Nanobody substitutions against an ANTAR domain

An arginine on one of the target's helices marked the site, lying within reach of two nanobody loops and flanked by further arginines. The target was an ANTAR domain-containing protein from Dactylosporangium cerinum, possibly just one domain of it. Every structure and binding effect described here came from computation, and none was measured.

Target sequence: NEVLTEQLQGALNNRIIIEQAKGAVAQANNVSVDVAFELIRAYARRTRRRLSDVALHMATDATSRADITRD

Starting nanobody: QVQLQESGGGLVQAGGSLRLSCAASGTFLIGYDNGWYRQAPGKEREFVATIGRSGFTYYADSVKGRFTISRDNAKNTVYLQMNSLKPEDTAVYYCAVDTGYDYYDDTDYQYWGQGTQVTVSS

Backbone model:
């Protein structure tokens, strides 16, 4: 149960930054927020980075938002 | 228990086509991210294509325009249609599914198939 509670708290913290990133990426790439989220997840996966780390960069650094479609 | 079974690999001449299938049991694929990866001898496993839980598709630059990922939810199967095959496409192809919560920090695929060999001769 402690492990489950920690996972839920981490997911809540991640959600806040991810929602900000979804908005920023959607605007920068002229796509829906659902597509932006899939782009963010795909980018995190292929770069082997934490979702929250990628989201933080996308939410705070306008130049990184264009990199989401690049390898 | 979740199991993924690839099929459709084989030997094909350059310029040819193959269609890979990945049938899932123990989970439905709808609602999850699915992907194809490949690994050539002596090389790291590399990304090929993904179909996201909302249906959005994304491809590695090396396969764009030649490969198509799709999902048939009724058959619980993901496909990779490979056209205009090149010798450099030779690899073992793996399918994968991410059944994790979509906001979870670790986006790695949780389940992987055993792979199917694709060999493209010149």
């Amino acid at each position: 149960n402690e492990v489950l509670t920690e996972q839920l708290q981490g997911a809540l913290n991640n959600r806040i930054i991810i929602e900000q990133a979804k908005g920023a990426v959607a605007q920068a790439n002229n796509v829906s927020v659902d597509v932006a989220f899939e782009l963010i997840r795909a980018y995190a996966r292929r770069t082997r980075r934490r979702l929250s780390d990628v989201a933080l960069h996308m939410a705070t650094d306008a130049t990184s938002r264009a990199d989401i479609t690049r390898d | 228990q979740v199991q993924l079974q690839e099929s459709g690999g084989g030997l094909v001449q350059a310029g040819g086509s193959l269609r890979l299938s990945c049938a899932a049991s123990g989970t439905f694929l709808i609602g999850y991210d699915n992907g194809w990866y490949r690994q050539a001898p002596g090389k790291e496993r590399e990304f090929v294509a993904t179909i996201g839980r909302s249906g959005f598709t994304y491809y590695a630059d090396s396969v764009k325009g030649r490969f198509t990922i799709s999902r048939d939810n009724a058959k619980n199967t993901v496909y990779l249609q490979m056209n205009s095959l090149k010798p450099e496409d030779t690899a073992v192809y793996y399918c994968a599914v991410d059944t994790g919560y979509d906001y979870y920090d670790d986006t790695d695929y949780q389940y992987w198939g055993q792979g199917t060999q694709v060999t493209v001769s010149s």

That arginine was the target's R45. It and the target's R41 formed salt bridges with the binder's D33 in CDR1 and D98 in CDR3. The binder's CDR2 lay along target residues V35, E38, L39 and R46, while CDR3 stretched from the target's R15 and I18 to its R50 and S52. Numbering runs sequentially along each chain and follows no antibody scheme. All substitutions were in the binder, and each trial was built on the reference, meaning the best design so far, initially the starting nanobody.

Trial 1. Y58→H/Y104→L/T107→I was predicted to be harmless but no help, so the reference stayed. In CDR2, H58 kept the tyrosine's contact with the target's R46 and added hydrogen bonds to it and to the I68 backbone. In CDR3, I107 still lay against the target's R45 but lost a backbone hydrogen bond, and position 104 remained peripheral. The binder's D33 also lost its bridge to the target's R41, so gains and losses may have cancelled.

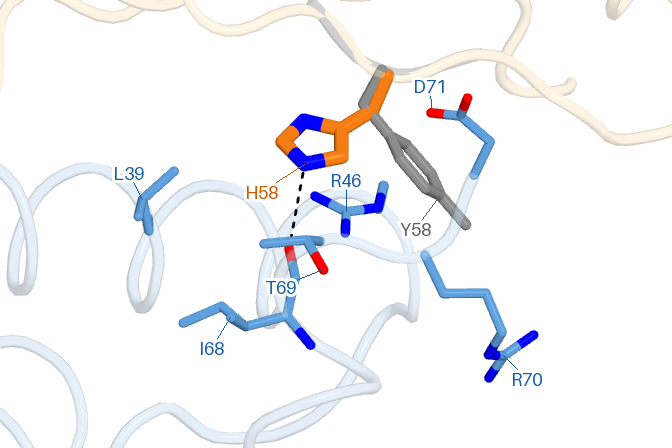
Y58→H near the target's R46, I68 and T69, with the old binder laid onto the new pose, the old side chain gray, the new one orange and target residues blue. Only one of the repeated predictions is pictured each time, with dashes for its possible hydrogen bonds; a bond that most other predictions lack is treated as absent in the text.

Trial 2. With G52→H/R53→D/Y109→D, predicted affinity fell, and the variant was dropped. It could not be placed reliably, leaving only the old contacts as evidence. The binder's G52 in CDR2 had grazed the target's E38, and Y109 in CDR3 had rested on the target's R45. D53 removed a positive charge near the target's R41, but may have put a negative one too near its E38.

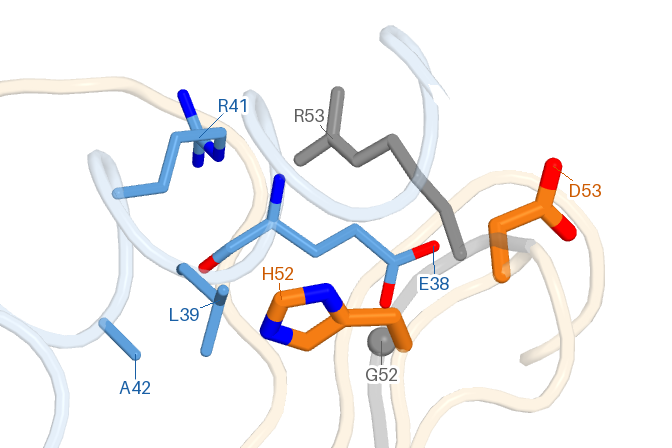
G52→H/R53→D laid onto the earlier pose, beside the target's E38, L39, R41 and A42.

Trial 3. S54→R/Y104→L/Y109→L came out behind in the prediction, with no dependable pose, and was set aside. The binder's S54 had held the target's E38 through two hydrogen bonds, one from its backbone. Arginine offers a complementary charge, but may have been too long for such a close fit. L104 had been tolerated in trial 1, casting more suspicion on the other two substitutions.

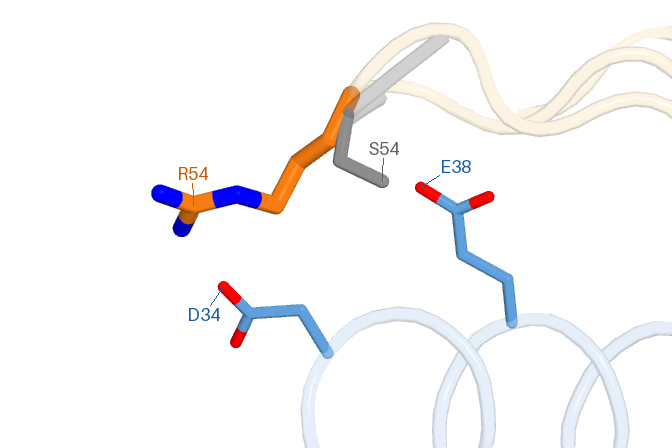
S54→R near the target's D34 and E38.

Trial 4. F56→N/D98→Q/T107→D was expected to hurt and was not kept. No clear binding mode emerged. The binder's F56 had covered the target's V35 and L39, a hydrophobic patch poorly suited to asparagine, and Q98 lacked the charge that had paired with the target's R41 and R45. Any benefit from the new acid at binder position 107 did not compensate.

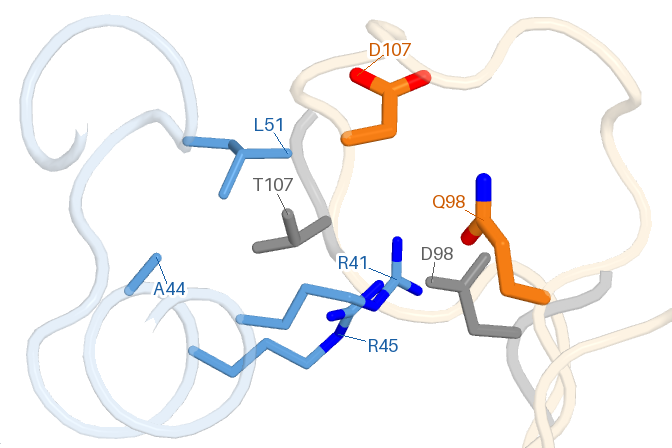
T107→D/D98→Q near the target's R41, R45 and L51.

Trial 5. Computed binding went down with G52→R/T107→N/Y109→R, leaving the reference unchanged and the variant's pose uncertain. The binder's T107 and Y109 had both leaned on the target's R45. Two added arginines beside an already basic surface plausibly brought repulsion.

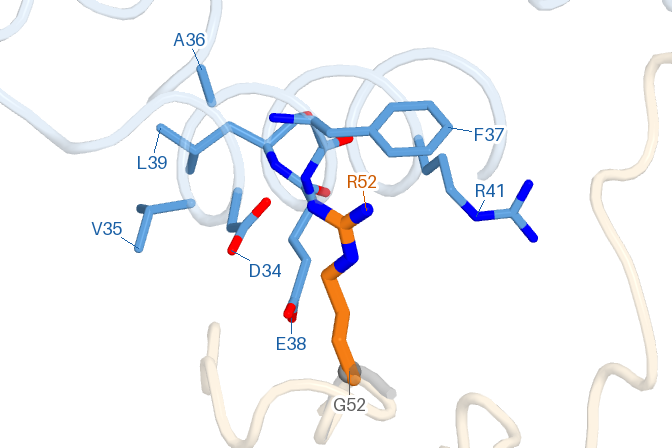
G52→R laid onto the earlier pose, near the target's E38, L39 and R41.

Trial 6. With F56→Y/Y58→F/Y104→E, predicted affinity rose, and this design became the reference. The binder's Y56 still covered the target's V35 and L39, F58 still met its R46, and E104 stayed at the margin. Elsewhere, the binder's Y103 gained a hydrogen bond to the target's R15. Extra negative charge may have suited the basic site, but these small contact changes did not single out a cause.

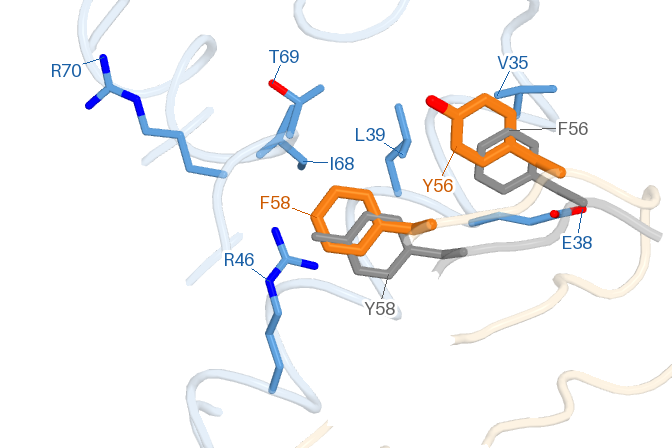
Y58→F/F56→Y near the target's V35, L39 and R46.

Trial 7. Y103→S/T107→N/Y109→M was predicted to be very harmful and was discarded without a credible pose. The binder's Y103, in CDR3, had lain against the target's R15, I18 and F37 while hydrogen bonding to its R15, E19 and K22. Serine has neither that surface nor that reach, a likely contributor to the loss.

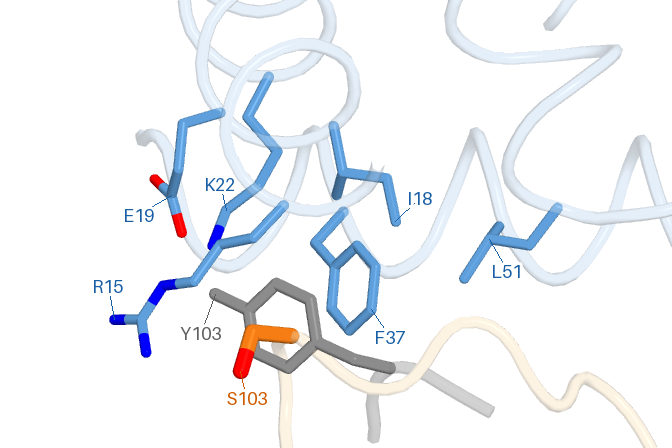
Y103→S among the target's R15, I18, E19, K22 and F37.

Trial 8. For G55→I/F58→Y/Y109→H, computed binding went down, and the reference stood. The variant's placement was unresolved. The binder's G55 had made no lasting contact, though a branched residue there could have strained the CDR2 turn. The other substitutions altered rings that had touched the target's R46 and R45.

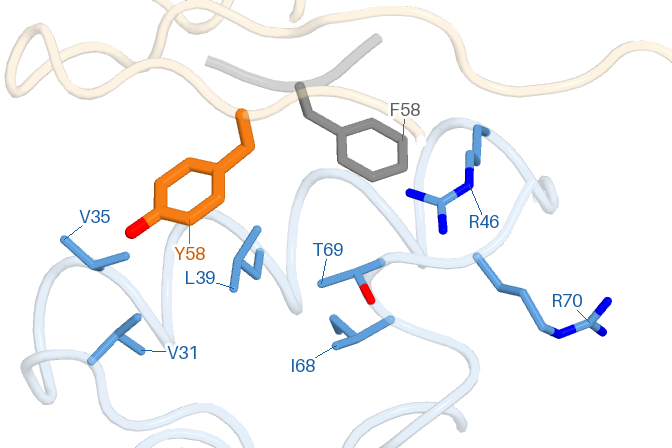
F58→Y near the target's L39, R46 and T69.

Trial 9. R53→Q/Y103→W/Y109→R came out behind in the prediction and was abandoned, again without a trustworthy pose. Tryptophan kept binder position 103 aromatic but lacked the hydroxyl suited to the target's E19 and K22. Q53 gave up a positive charge beside the target's E38, while R109 added one where the tyrosine had met the target's R45.

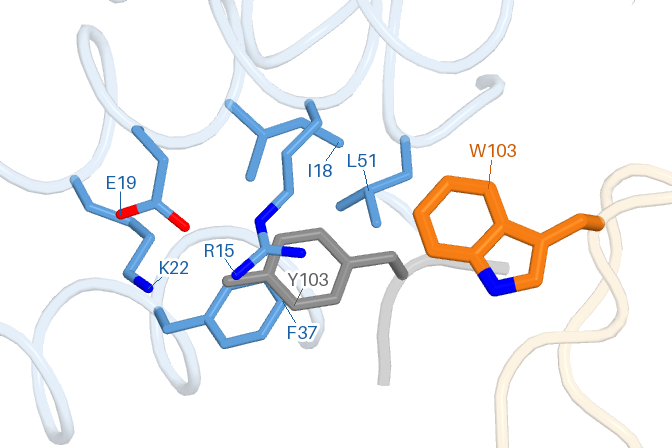
Y103→W laid onto the earlier pose, near the target's R15, I18, E19 and K22.

Trial 10. Y101→V/Y103→N/Y109→K lowered predicted affinity and was not carried forward. Its contacts could not be established. The binder's Y101 had only brushed the target's R41, so likelier costs were asparagine's poor coverage of the target's I18 and F37, and a lysine near its R45.

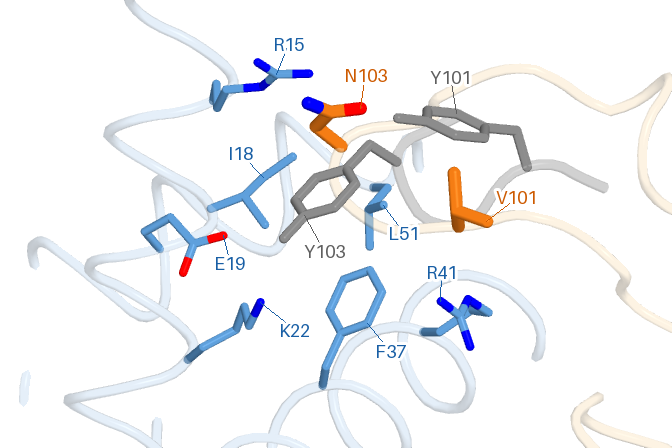
Y103→N/Y101→V near the target's I18, F37 and R41.

Trial 11. Computed binding dropped sharply with D33→I/Y56→V/D98→Y, which was rejected and had no settled pose. Both binder acids that had bridged to the target's R41 and R45 were gone, probably leaving those charges poorly compensated. Valine also offered less surface to the target's V35 and L39.

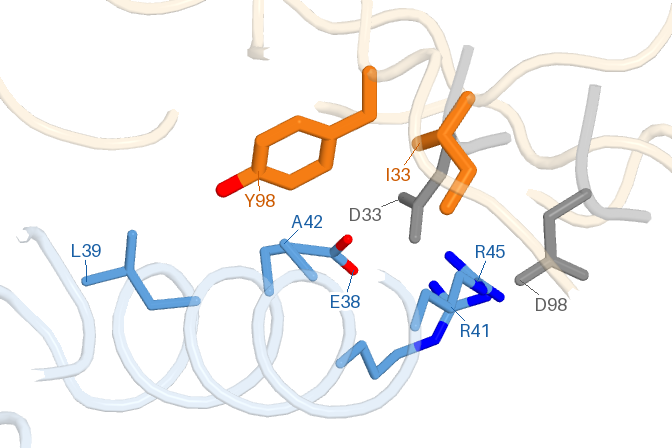
D33→I/D98→Y near the target's R41 and R45.

Trial 12. S54→R/F58→L/D98→P was expected to hurt badly, so the reference held. No reliable complex was modelled. The substitutions disturbed three contacts at once: the serine's with the target's E38, the ring's with its R46, and the acid's with its R41 and R45. Proline may also have distorted the base of CDR3.

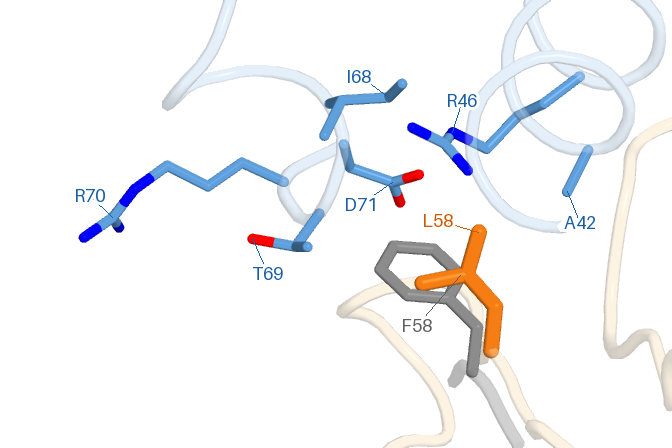
F58→L near the target's R46, I68 and T69.

Trial 13. Y56→P/F58→Y/Y103→L was predicted to be harmful and was passed over. The binder's L103 kept the packing against the target's R15, I18 and F37 but lost all the tyrosine's hydrogen bonds, suggesting that hydrophobic contact alone was insufficient. CDR2 shifted too, with P56 leaving the target's L39 and Y58 trading the target's R46 for L39 and A42.

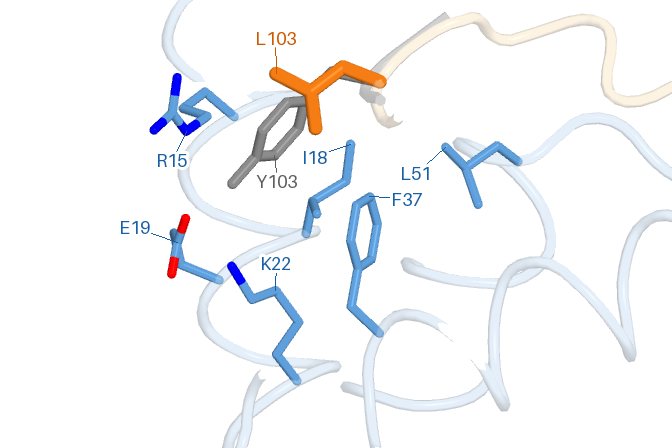
Y103→L among the target's R15, I18, E19, K22 and F37.

Trial 14. G52→L/R53→K/G100→K came out ahead in the prediction and became the new reference. Where glycine had offered almost nothing, the binder's L52 nestled against the target's E38, L39 and A42, plausibly filling a gap. K53 stayed on the target's E38 without the arginine's close approach to R41, and K100 in CDR3 found no steady partner. The binder's Y59 and K64 picked up contacts with the target's D71, although D33 lost its bridge to the target's R41.

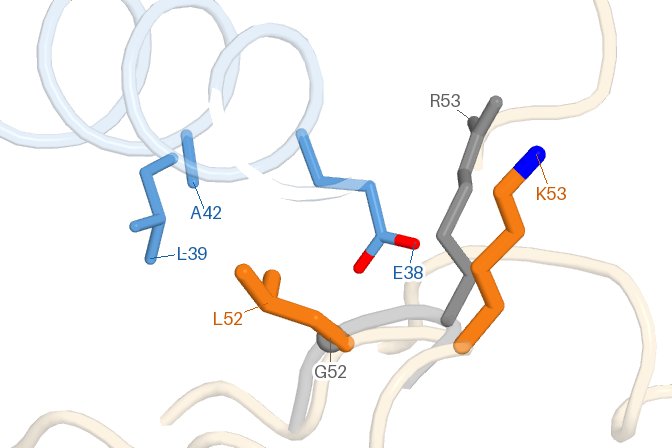
R53→K/G52→L beside the target's E38, L39 and A42, with the old binder laid onto the new pose.

Trial 15. With F58→Y/Y101→R/D105→W, predicted affinity fell steeply, and the variant went no further. In CDR3, D105 had hydrogen bonded to the target's L51 and S52, whereas tryptophan lay against its N14, R15 and I18. Perhaps crowded, the binder's Y103 lost the target's I18 and E19. R101 gave up the tyrosine's packing on the target's F37, E38 and R41, while Y58 kept most of the phenylalanine's contacts, so the damage probably lay in CDR3.

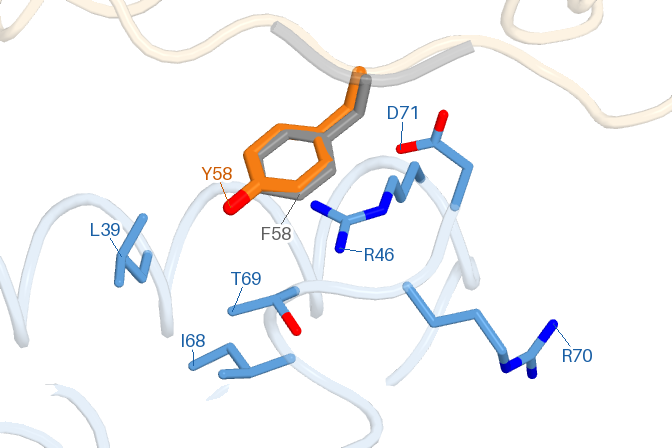
F58→Y near the target's L39, R46, T69 and D71.

Trial 16. L52→W/Y103→F/D105→Q came out far behind in the prediction and was discarded, its pose undetermined. Tryptophan may have overfilled the space by the target's L39 and A42. The binder's F103 had no hydroxyl for the target's E19 and K22, and Q105 removed an acid from beside the target's R50 and S52.

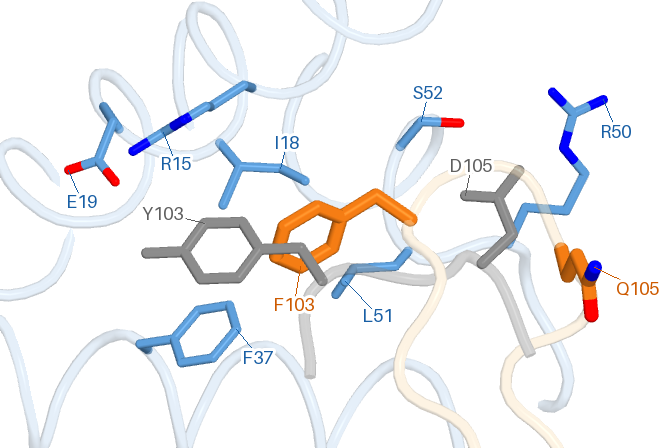
Y103→F/D105→Q near the target's I18, E19, R50 and S52.

Trial 17. F58→W/Y101→H/Y109→D was predicted to be strongly harmful, and the reference remained. The variant had no convincing placement. The binder's F58 had been surrounded by the target's L39, R46, T69, R70 and D71, possibly too snugly for tryptophan. Its Y101 and Y109 had covered the target's R41 and R45, which smaller polar residues may have done less well.

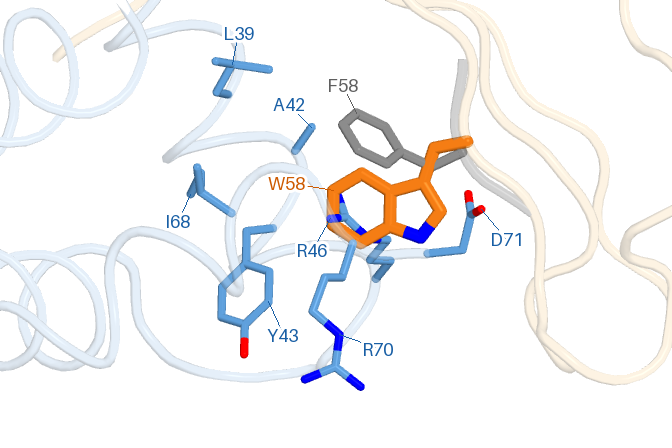
F58→W laid onto the earlier pose, near the target's L39, R46, R70 and D71.

Trial 18. Computed binding went up with D98→E/T99→Y/Q110→Y, which took over as the reference. Within CDR3, E98 kept the salt bridge to the target's R45 but not to R41. Y110 laid a ring against the target's R45 where glutamine had made no lasting contact, while Y99 only skimmed its R41. The binder's D106 also gained a bridge to the target's R50. Fuller enclosure of the central arginine was a plausible cause, though no substitution was tested alone.

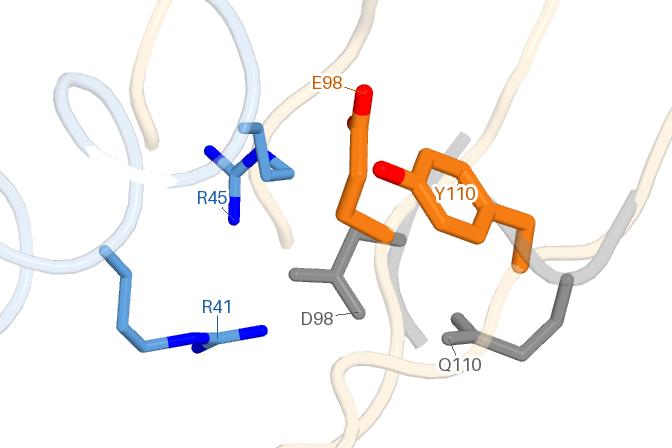
D98→E/Q110→Y near the target's R41 and R45.

Trial 19. D33→S/Y109→K/Y110→L was expected to hurt and was not adopted. The binder's S33 lost the aspartate's salt bridge and packing with the target's R45, and L110 hardly reached that arginine. Position 109 had no stable contact before or after. Stripping both an acid and a ring from the arginine was the likeliest explanation.

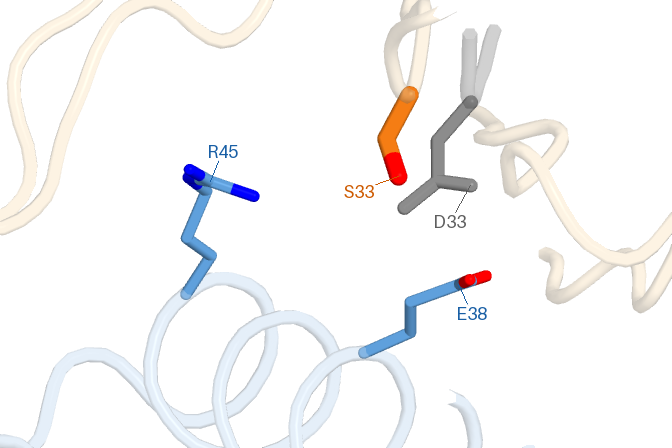
D33→S near the target's E38 and R45.

The best design overall came from trial 18 and carried the substitutions of trials 6, 14 and 18. It was far ahead of the start in predicted binding, with moderate confidence in its modelled interface.

Final nanobody: QVQLQESGGGLVQAGGSLRLSCAASGTFLIGYDNGWYRQAPGKEREFVATILKSGYTFYADSVKGRFTISRDNAKNTVYLQMNSLKPEDTAVYYCAVEYKYDYEDDTDYYYWGQGTQVTVSS

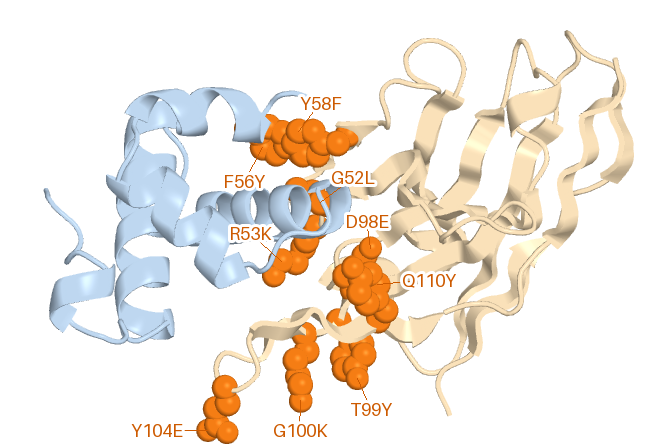
The whole final complex, with the target pale blue, the binder pale orange and side chains that differ from the start as orange spheres.

The predictions favored surrounding the target's R45 with acids and an aromatic ring, supplied by the binder's D33, E98, D108 and Y110. They also favored tyrosine at binder position 103, with a ring for the target's R15 and I18 and a hydroxyl for its K22. The binder's Y101 covered the target's F37 and R41, and an aspartate, first D105 and finally D106, met the target's R50 and S52. Along the target's V35 to R46, the preferred CDR2 had leucine at 52, a small hydrogen-bonding residue at 54, tyrosine at 56 and phenylalanine at 58.

Because substitutions always came in groups, the warnings rest on patterns. Predicted binding fell in every variant that removed the acid at binder position 33, 98 or 105, replaced Y103 or Y109, or put arginine at 54 or histidine, arginine or tryptophan at 52. The predictions thus favored keeping those acids and tyrosines, and filling the gap by the target's L39 and A42 with a moderate aliphatic side chain.